The starting design was an antibody Fv modelled against a GntR family DNA-binding transcriptional regulator from Catenuloplanes.

Target sequence: MGTSKKDRVYDAIRAKILSGDLPAGHKLPPIRLLQEEYGVSYGTLNLVINMLKLEKLIVGYQGDAMYVRHKPGEPPED

Starting design: VH: QVQLKESGPGLVAPSQSLSITCTVSGFSLTSYSVNWVRQPPEKGLEWLGMIAGDGYTEYNSALKSRLSITKDNSKSQVFLKMNSLQTDDTARYYCAMVQGFNFIAYWGQGTLVTVSA VL: NIMMTQSPSSLAVSAGEKVTMSCKSSQSLLLTKVKKNFLAWYQQKPGQSPKLLIYWASTRESGVPDRFTGSGSGTDFTLTINSVQTEDLAVYYCHQNMNLSTFGGGTKLEIK

The predicted pose of the binder on its target:
């Protein structure tokens, strides 16, 4: 089974957080802009956000602002 | 303390529209999603739809053409409208708040809506 | 649409007995990248609103007694009550939120 759109978007955003392209302590783009950037549904992106929150890479409220927790160069917790 | 309370018409004639107001307290509608769920008498739970903090909505696909969910963040109110009611729309209607990971954590008491001539 | 099927539809047991009920989904609820299943269990006591018991398939909500255990993965999930108490009289619903939120039909638990 191939990689889903959900999984590809998750990998892409995670990579940006880990590389520092999305800096720690900074705000993620709003969900609507992330939808436009990645061409996925709101529901798909919502799953991605939940996955990143589970890894403690981001923090925030559902449907509102999300902030990067992980500092560049530090590995995420499992 | 998180609270949700539904206020509806009680009795509605067939073919008319249903309007229910969910008044919330203890949280901001800009920060949390609110879901609508109904339960016909002696039957199970049916998800109707949701409105997210940023105003995004999703609806049960079988009911989407008849449903509208809106809100007024400043009044802490969420509104459910359902058109073209039939007798099988008789149910207790709940509004409920999701927490953290989109699991429904807080439920209102529900309001009974009876569709009868 | 993800169909959620619960069994049995009802059962009756004596207090202190172990109860197991099933929930099956028509599609996988597993988020493979994080190894979590997007499934919850709800309890609805007579005349009350539903109450969240378990989320992520196996994590108990705050205040939920240890006798409630969720297990399973993918498409097959189980709620177990290890020693049923009289206050556990309720209908139990499973729920998915992978896509367009759906509930199972419920399992009614009665205490003899």
């Amino acid at each position: 089974m191939g990689t889903s759109k959900k999984d590809r978007v998750y990998d892409a955003i995670r990579a940006k957080i880990l590389s520092g392209d999305l800096p720690a302590g900074h705000k993620l783009p709003p969900i609507r802009l992330l939808q436009e950037e990645y061409g996925v549904s709101y529901g798909t992106l919502n799953l991605v956000i939940n996955m990143l929150k589970l890894e403690k890479l981001i923090v925030g409220y559902q449907g509102d602002a999300m902030y990067v927790r992980h500092k560049p160069g530090e590995p995420p917790e499992d | 303390q998180v609270q949700l309370k539904e206020s509806g018409p009680g009795l509605v004639a067939p073919s008319q529209s249903l309007s229910i107001t969910c008044t919330v307290s203890g949280f901001s509608l800009t920060s949390y999603s609110v879901n609508w769920v109904r339960q016909p008498p002696e039957k199970g739970l049916e998800w109707l739809g949701m409105i997210a903090g940023d105003g995004y909505t999703e609806y049960n696909s079988a009911l989407k053409s008849r449903l509208s969910i809106t809100k007024d963040n400043s009044k802490s109110q969420v509104f459910l409208k359902m058109n073209s009611l039939q007798t099988d729309d008789t149910a207790r209607y709940y509004c409920a708040m999701v927490q953290g990971f989109n699991f429904i954590a807080y439920w209102g008491q529900g309001t009974l809506v009876t569709v009868s001539a | 649409n993800i169909m959620m099927t619960q069994s049995p539809s009802s059962l009756a047991v004596s207090a202190g007995e172990k109860v197991t009920m099933s929930c099956k989904s028509s599609q996988s609820l597993l988020l493979t990248k994080v190894k979590k299943n997007f499934l919850a269990w709800y309890q609805q006591k007579p005349g009350q609103s539903p109450k969240l018991l378990i989320y992520w398939a196996s994590t108990r909500e705050s205040g939920v007694p240890d006798r409630f255990t969720g297990s399973g993965s993918g498409t097959d999930f189980t709620l177990t009550i290890n020693s049923v108490q009289t206050e556990d009289l309720a209908v139990y619903y499973c729920h998915q939120n992978m896509n367009l939120s759906t509930f199972g039909g419920g399992t009614k638990l009665e205490i003899k």

Residues are numbered sequentially along each chain, with the binder's marked heavy or light. Light L31, V34, K36, F38, W56 and M98 together covered a helical patch formed by target L47, M51 and L54, while light K33 made a salt bridge with target D11. Heavy F101 lay against target N50, K53 and L54, and other heavy residues reached target R32, Y42 and the loop from Y61 to G63. Nothing was measured in the laboratory: all structures and outcomes were computed.

Once light F38K was introduced, the predicted interaction weakened sharply. The phenylalanine had rested on target L47, and the mutant could not be placed reliably. A charge was presumably poorly accommodated beside that leucine in this design.

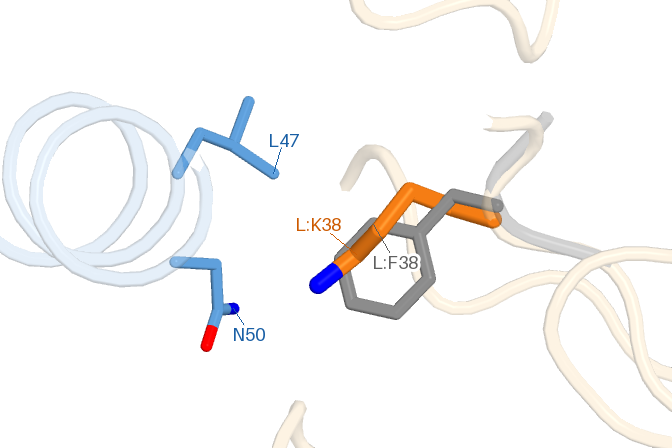
Light F38K laid onto the parent's pose, with the old side chain in gray, the new in orange, and target L47 and N50 in blue. Dashes in these pictures mark polar contacts in a single prediction; the text goes by what most predictions agree on, which may be fewer bonds.

What heavy Y32D did was raise predicted binding, and this mutant became the parent. The CDR-H1 tyrosine had leaned on target Y61, whereas the aspartate kept no stable contact. The aromatic pairing was apparently dispensable, although its loss did not explain the gain.

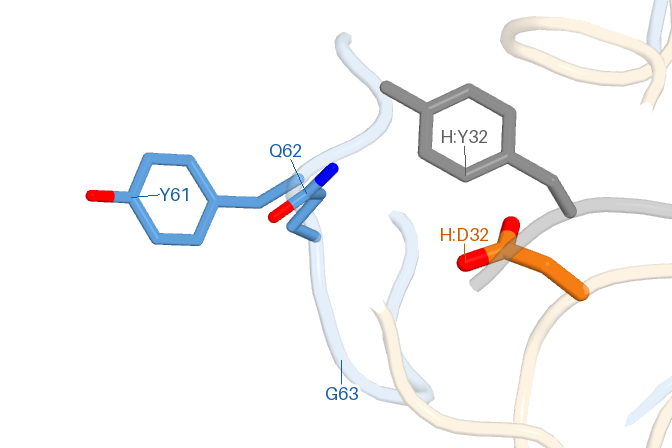
Heavy Y32D with target Y61, Q62 and G63.

Light F38K was tried on the new parent, and predicted affinity worsened greatly. Here the ring had touched both target L47 and N50, and with lysine no dependable arrangement emerged. This parent, too, seemed to rely on the ring's packing.

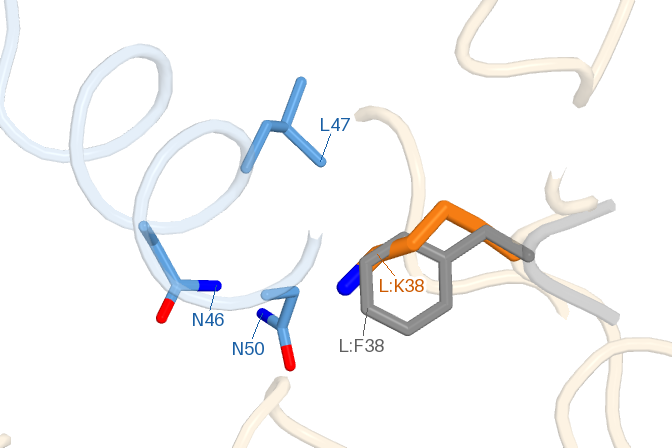
Light F38K laid onto the parent's pose, with target N46, L47 and N50.

According to the model, binding after light L31R fell far below that of the parent. The CDR-L1 leucine had fitted against target K6 and M51, and the mutant's position was uncertain. Arginine was plausibly too long for the site, and its charge unwelcome near a lysine.

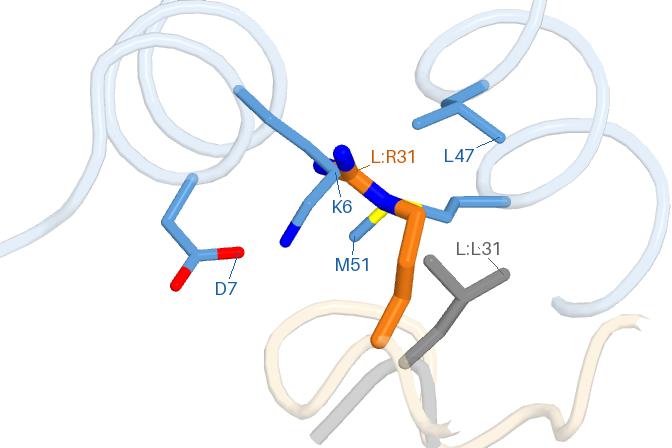
Light L31R laid onto the parent's pose, with target K6, D7, L47 and M51.

Compared with the parent, the mutant carrying heavy V98T showed essentially no change in predicted affinity and was not kept. Neither valine nor the similarly shaped threonine engaged the target consistently. A hydrogen bond appeared between heavy N102 and target N50, without evident benefit.

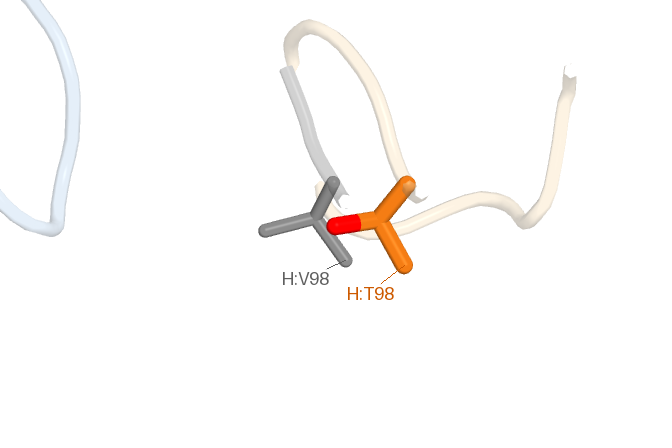
Heavy V98T, with no target residue near enough to be drawn.

With heavy D54E in place, the modelled interaction weakened. The CDR-H2 aspartate had formed a salt bridge with target R32, but glutamate only grazed target I31 and Y42. Since the charge was conserved, the extra methylene probably put the carboxylate out of position.

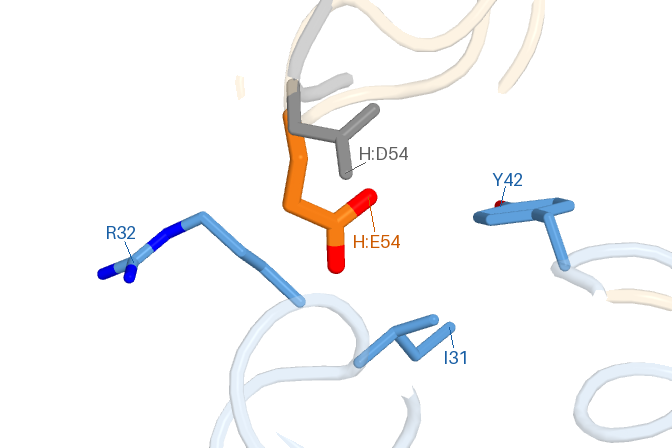
Heavy D54E with target I31, R32 and Y42.

The effect of light W56R was a large reduction in predicted binding. The CDR-L2 tryptophan had covered target L54, and the mutant found no convincing way to sit. A flexible, charged side chain was probably a poor replacement for the broad indole face.

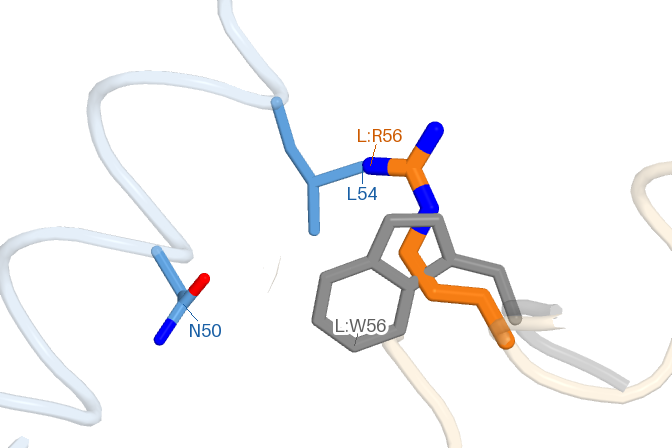
Light W56R laid onto the parent's pose, with target N50 and L54.

Heavy G100D came next, and predicted affinity improved, so it joined heavy Y32D in the parent. The glycine backbone had hydrogen-bonded to target K53, while the aspartate had no lasting partner. Elsewhere, heavy N102 gained a hydrogen bond to target N46, and heavy D54 now engaged target Y42 instead of R32. The benefit may therefore have come indirectly, from a shift in how the heavy loops sat.

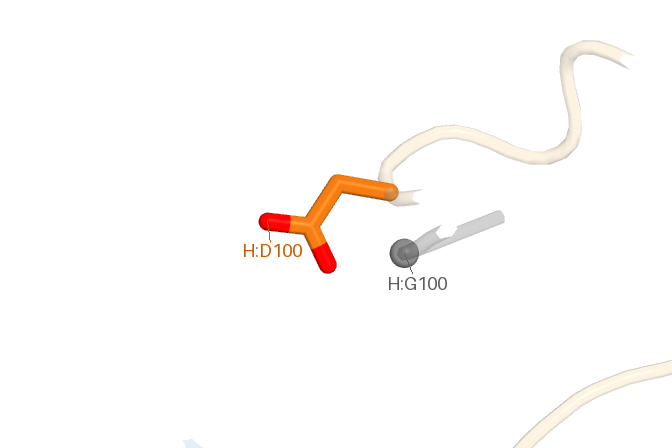
Heavy G100D with the previous binder laid onto the new pose and no target residue near enough to be drawn.

In the model, light L31V moved binding steeply downward relative to the parent. Leucine had reached target K6 and M51, whereas valine met L47 and M51. Light K33 picked up contact with target M51, but heavy D54 stopped packing against target Y42. The shorter side chain seemingly could not span the site.

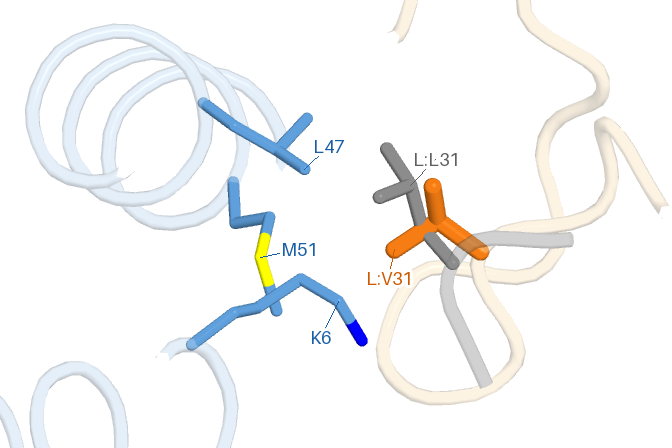
Light L31V with target K6, L47 and M51.

Set against the parent, the heavy D54N mutant showed a large loss of predicted affinity. Aspartate had both packed against and hydrogen-bonded to target Y42, which asparagine merely brushed. Added contact between light K33 and target M51 did not compensate. The neutral amide was probably a poorer partner for the tyrosine than the carboxylate had been.

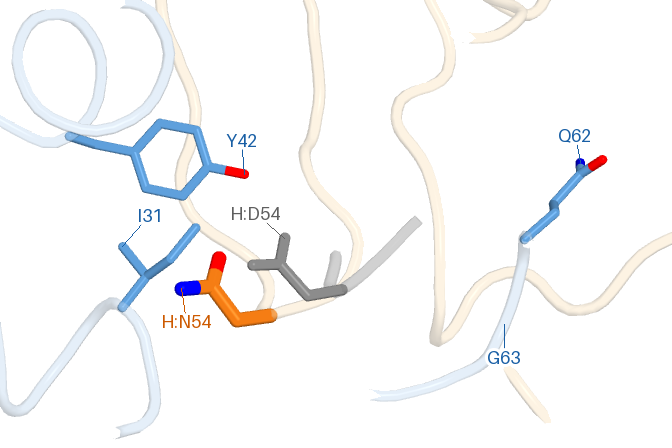
Heavy D54N with target I31, Y42, Q62 and G63.

Once heavy G53R was introduced, the computed interaction weakened. Glycine had only skimmed target G63, while arginine hydrogen-bonded to the backbone of target D64. Heavy S31 also gained contact with target Q62, and light K33 with target M51. These additions did not account for the decline, which may have reflected a loop that needed glycine's small size or flexibility.

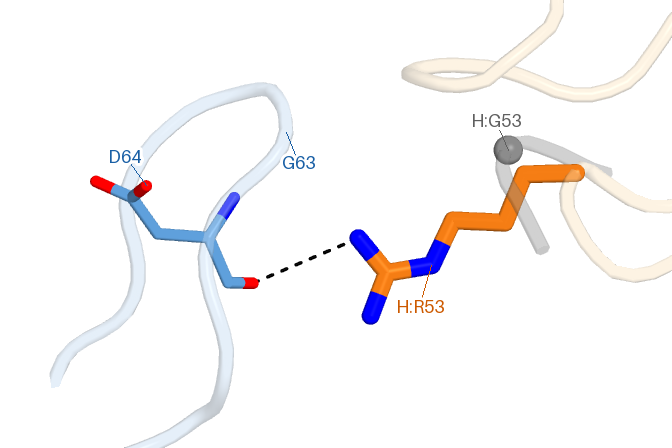
Heavy G53R with target G63 and D64.

What light F38K did on the parent carrying heavy Y32D/G100D was boost predicted binding, and it was carried forward. Lysine preserved the phenylalanine's contact with target L47 and added a hydrogen bond to target N50, while light L31 also came to rest on L47. Its methylenes could supply packing as its amine served a polar neighbour. Because the same substitution had fared badly with heavy Y32D alone, heavy G100D appeared to have created a geometry that suited it.

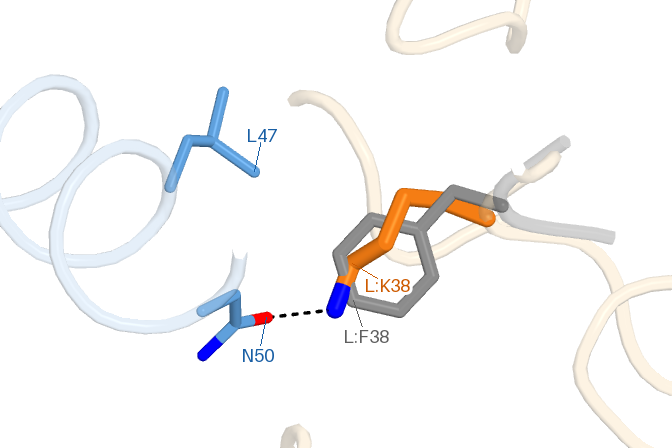
Light F38K with target L47 and N50.

Light N97F was then examined, and predicted affinity worsened markedly. Both asparagine and phenylalanine made only marginal contact with target L47, so the contacts offered no explanation. The larger ring may have disturbed CDR-L3 itself.

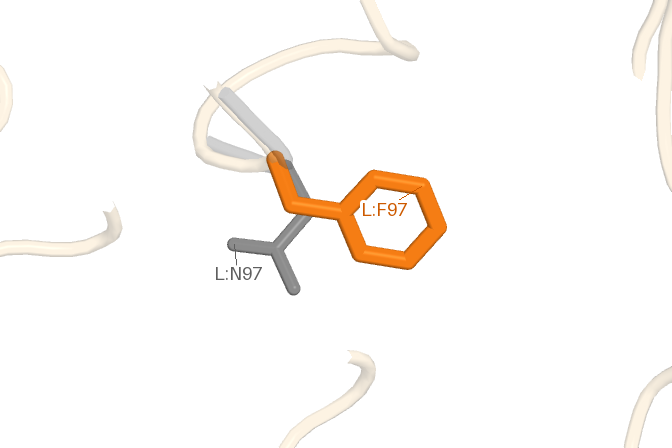
Light N97F, with no target residue near enough to be drawn.

By the model's estimate, binding after light W56P dropped below the parent's. Proline gave up the tryptophan's hold on target L54, and light L31 lost touch with target L47. As with arginine at this position, removing the aromatic surface was the likely cost.

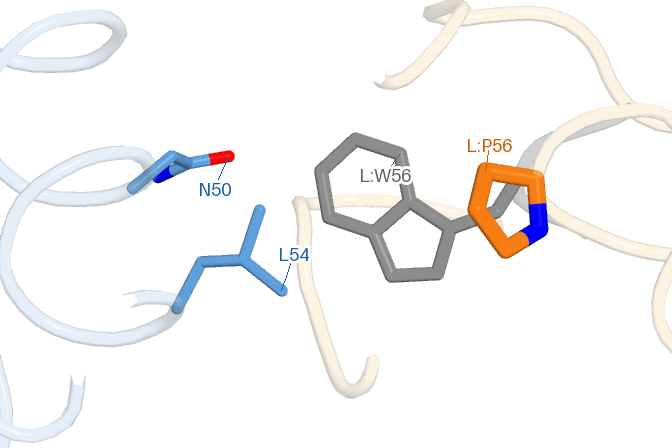
Light W56P with target N50 and L54.

Relative to the parent, the mutant bearing light L31S showed a severe loss of predicted affinity. Leucine had by now bridged target K6, L47 and M51, and with serine the complex was poorly defined. A small polar side chain presumably left that space unfilled.

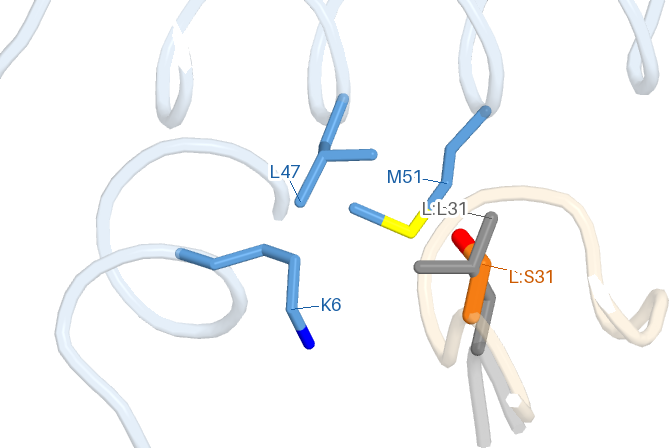
Light L31S laid onto the parent's pose, with target K6, L47 and M51.

When light L31I was introduced, the predicted interaction weakened greatly. In place of leucine's fit against target K6, L47 and M51, no trustworthy binding mode was found. Isoleucine shares leucine's size and hydrophobicity but branches nearer the backbone, which suggested that shape mattered as well.

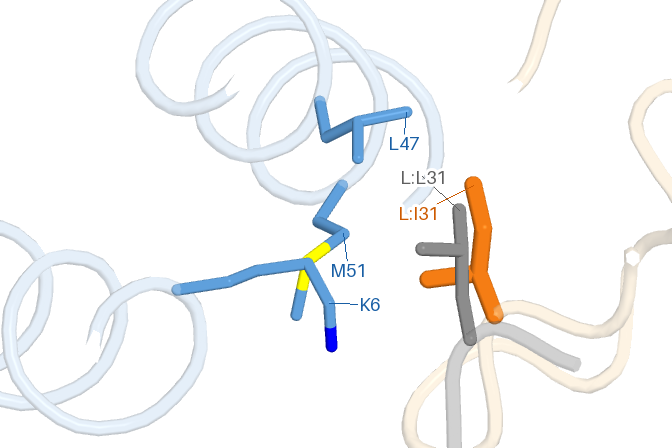
Light L31I with target K6, L47 and M51.

The best design combined heavy Y32D/G100D with light F38K. It had a confidently modelled interface and was predicted to bind far better than the starting design.

Final design: VH: QVQLKESGPGLVAPSQSLSITCTVSGFSLTSDSVNWVRQPPEKGLEWLGMIAGDGYTEYNSALKSRLSITKDNSKSQVFLKMNSLQTDDTARYYCAMVQDFNFIAYWGQGTLVTVSA VL: NIMMTQSPSSLAVSAGEKVTMSCKSSQSLLLTKVKKNKLAWYQQKPGQSPKLLIYWASTRESGVPDRFTGSGSGTDFTLTINSVQTEDLAVYYCHQNMNLSTFGGGTKLEIK

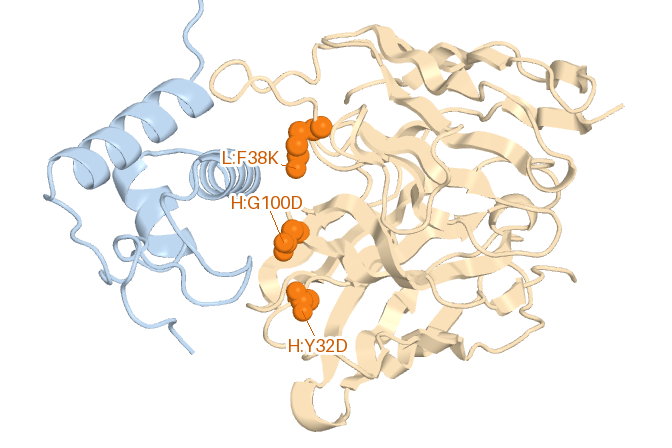
The final complex, with the target in pale blue, the binder in pale orange, and the side chains that differ from the start as orange spheres.

Overall, the predictions favored closely fitted nonpolar cover over target L47, M51 and L54. Light position 31 called for leucine, since longer, shorter, polar and differently branched replacements all fared far worse, and light position 56 preferred tryptophan. Heavy F101 and light V34, K36 and M98 completed this cover, flanked by the salt bridge from light K33 to target D11, although none of these was varied.

Around that patch, the predictions favored well-placed polar groups: aspartate at heavy 54 against target Y42, the unvaried heavy N102 bonding to target N46, N50 and Q62, and lysine at light 38 reaching target N50, though only once heavy G100D was present. Aspartates at heavy 32 and 100 helped without steady contacts of their own. The models argued against arginine at light 31, light 56 or heavy 53, proline at light 56, phenylalanine at light 97, and even conservative substitutions at light L31 or heavy D54.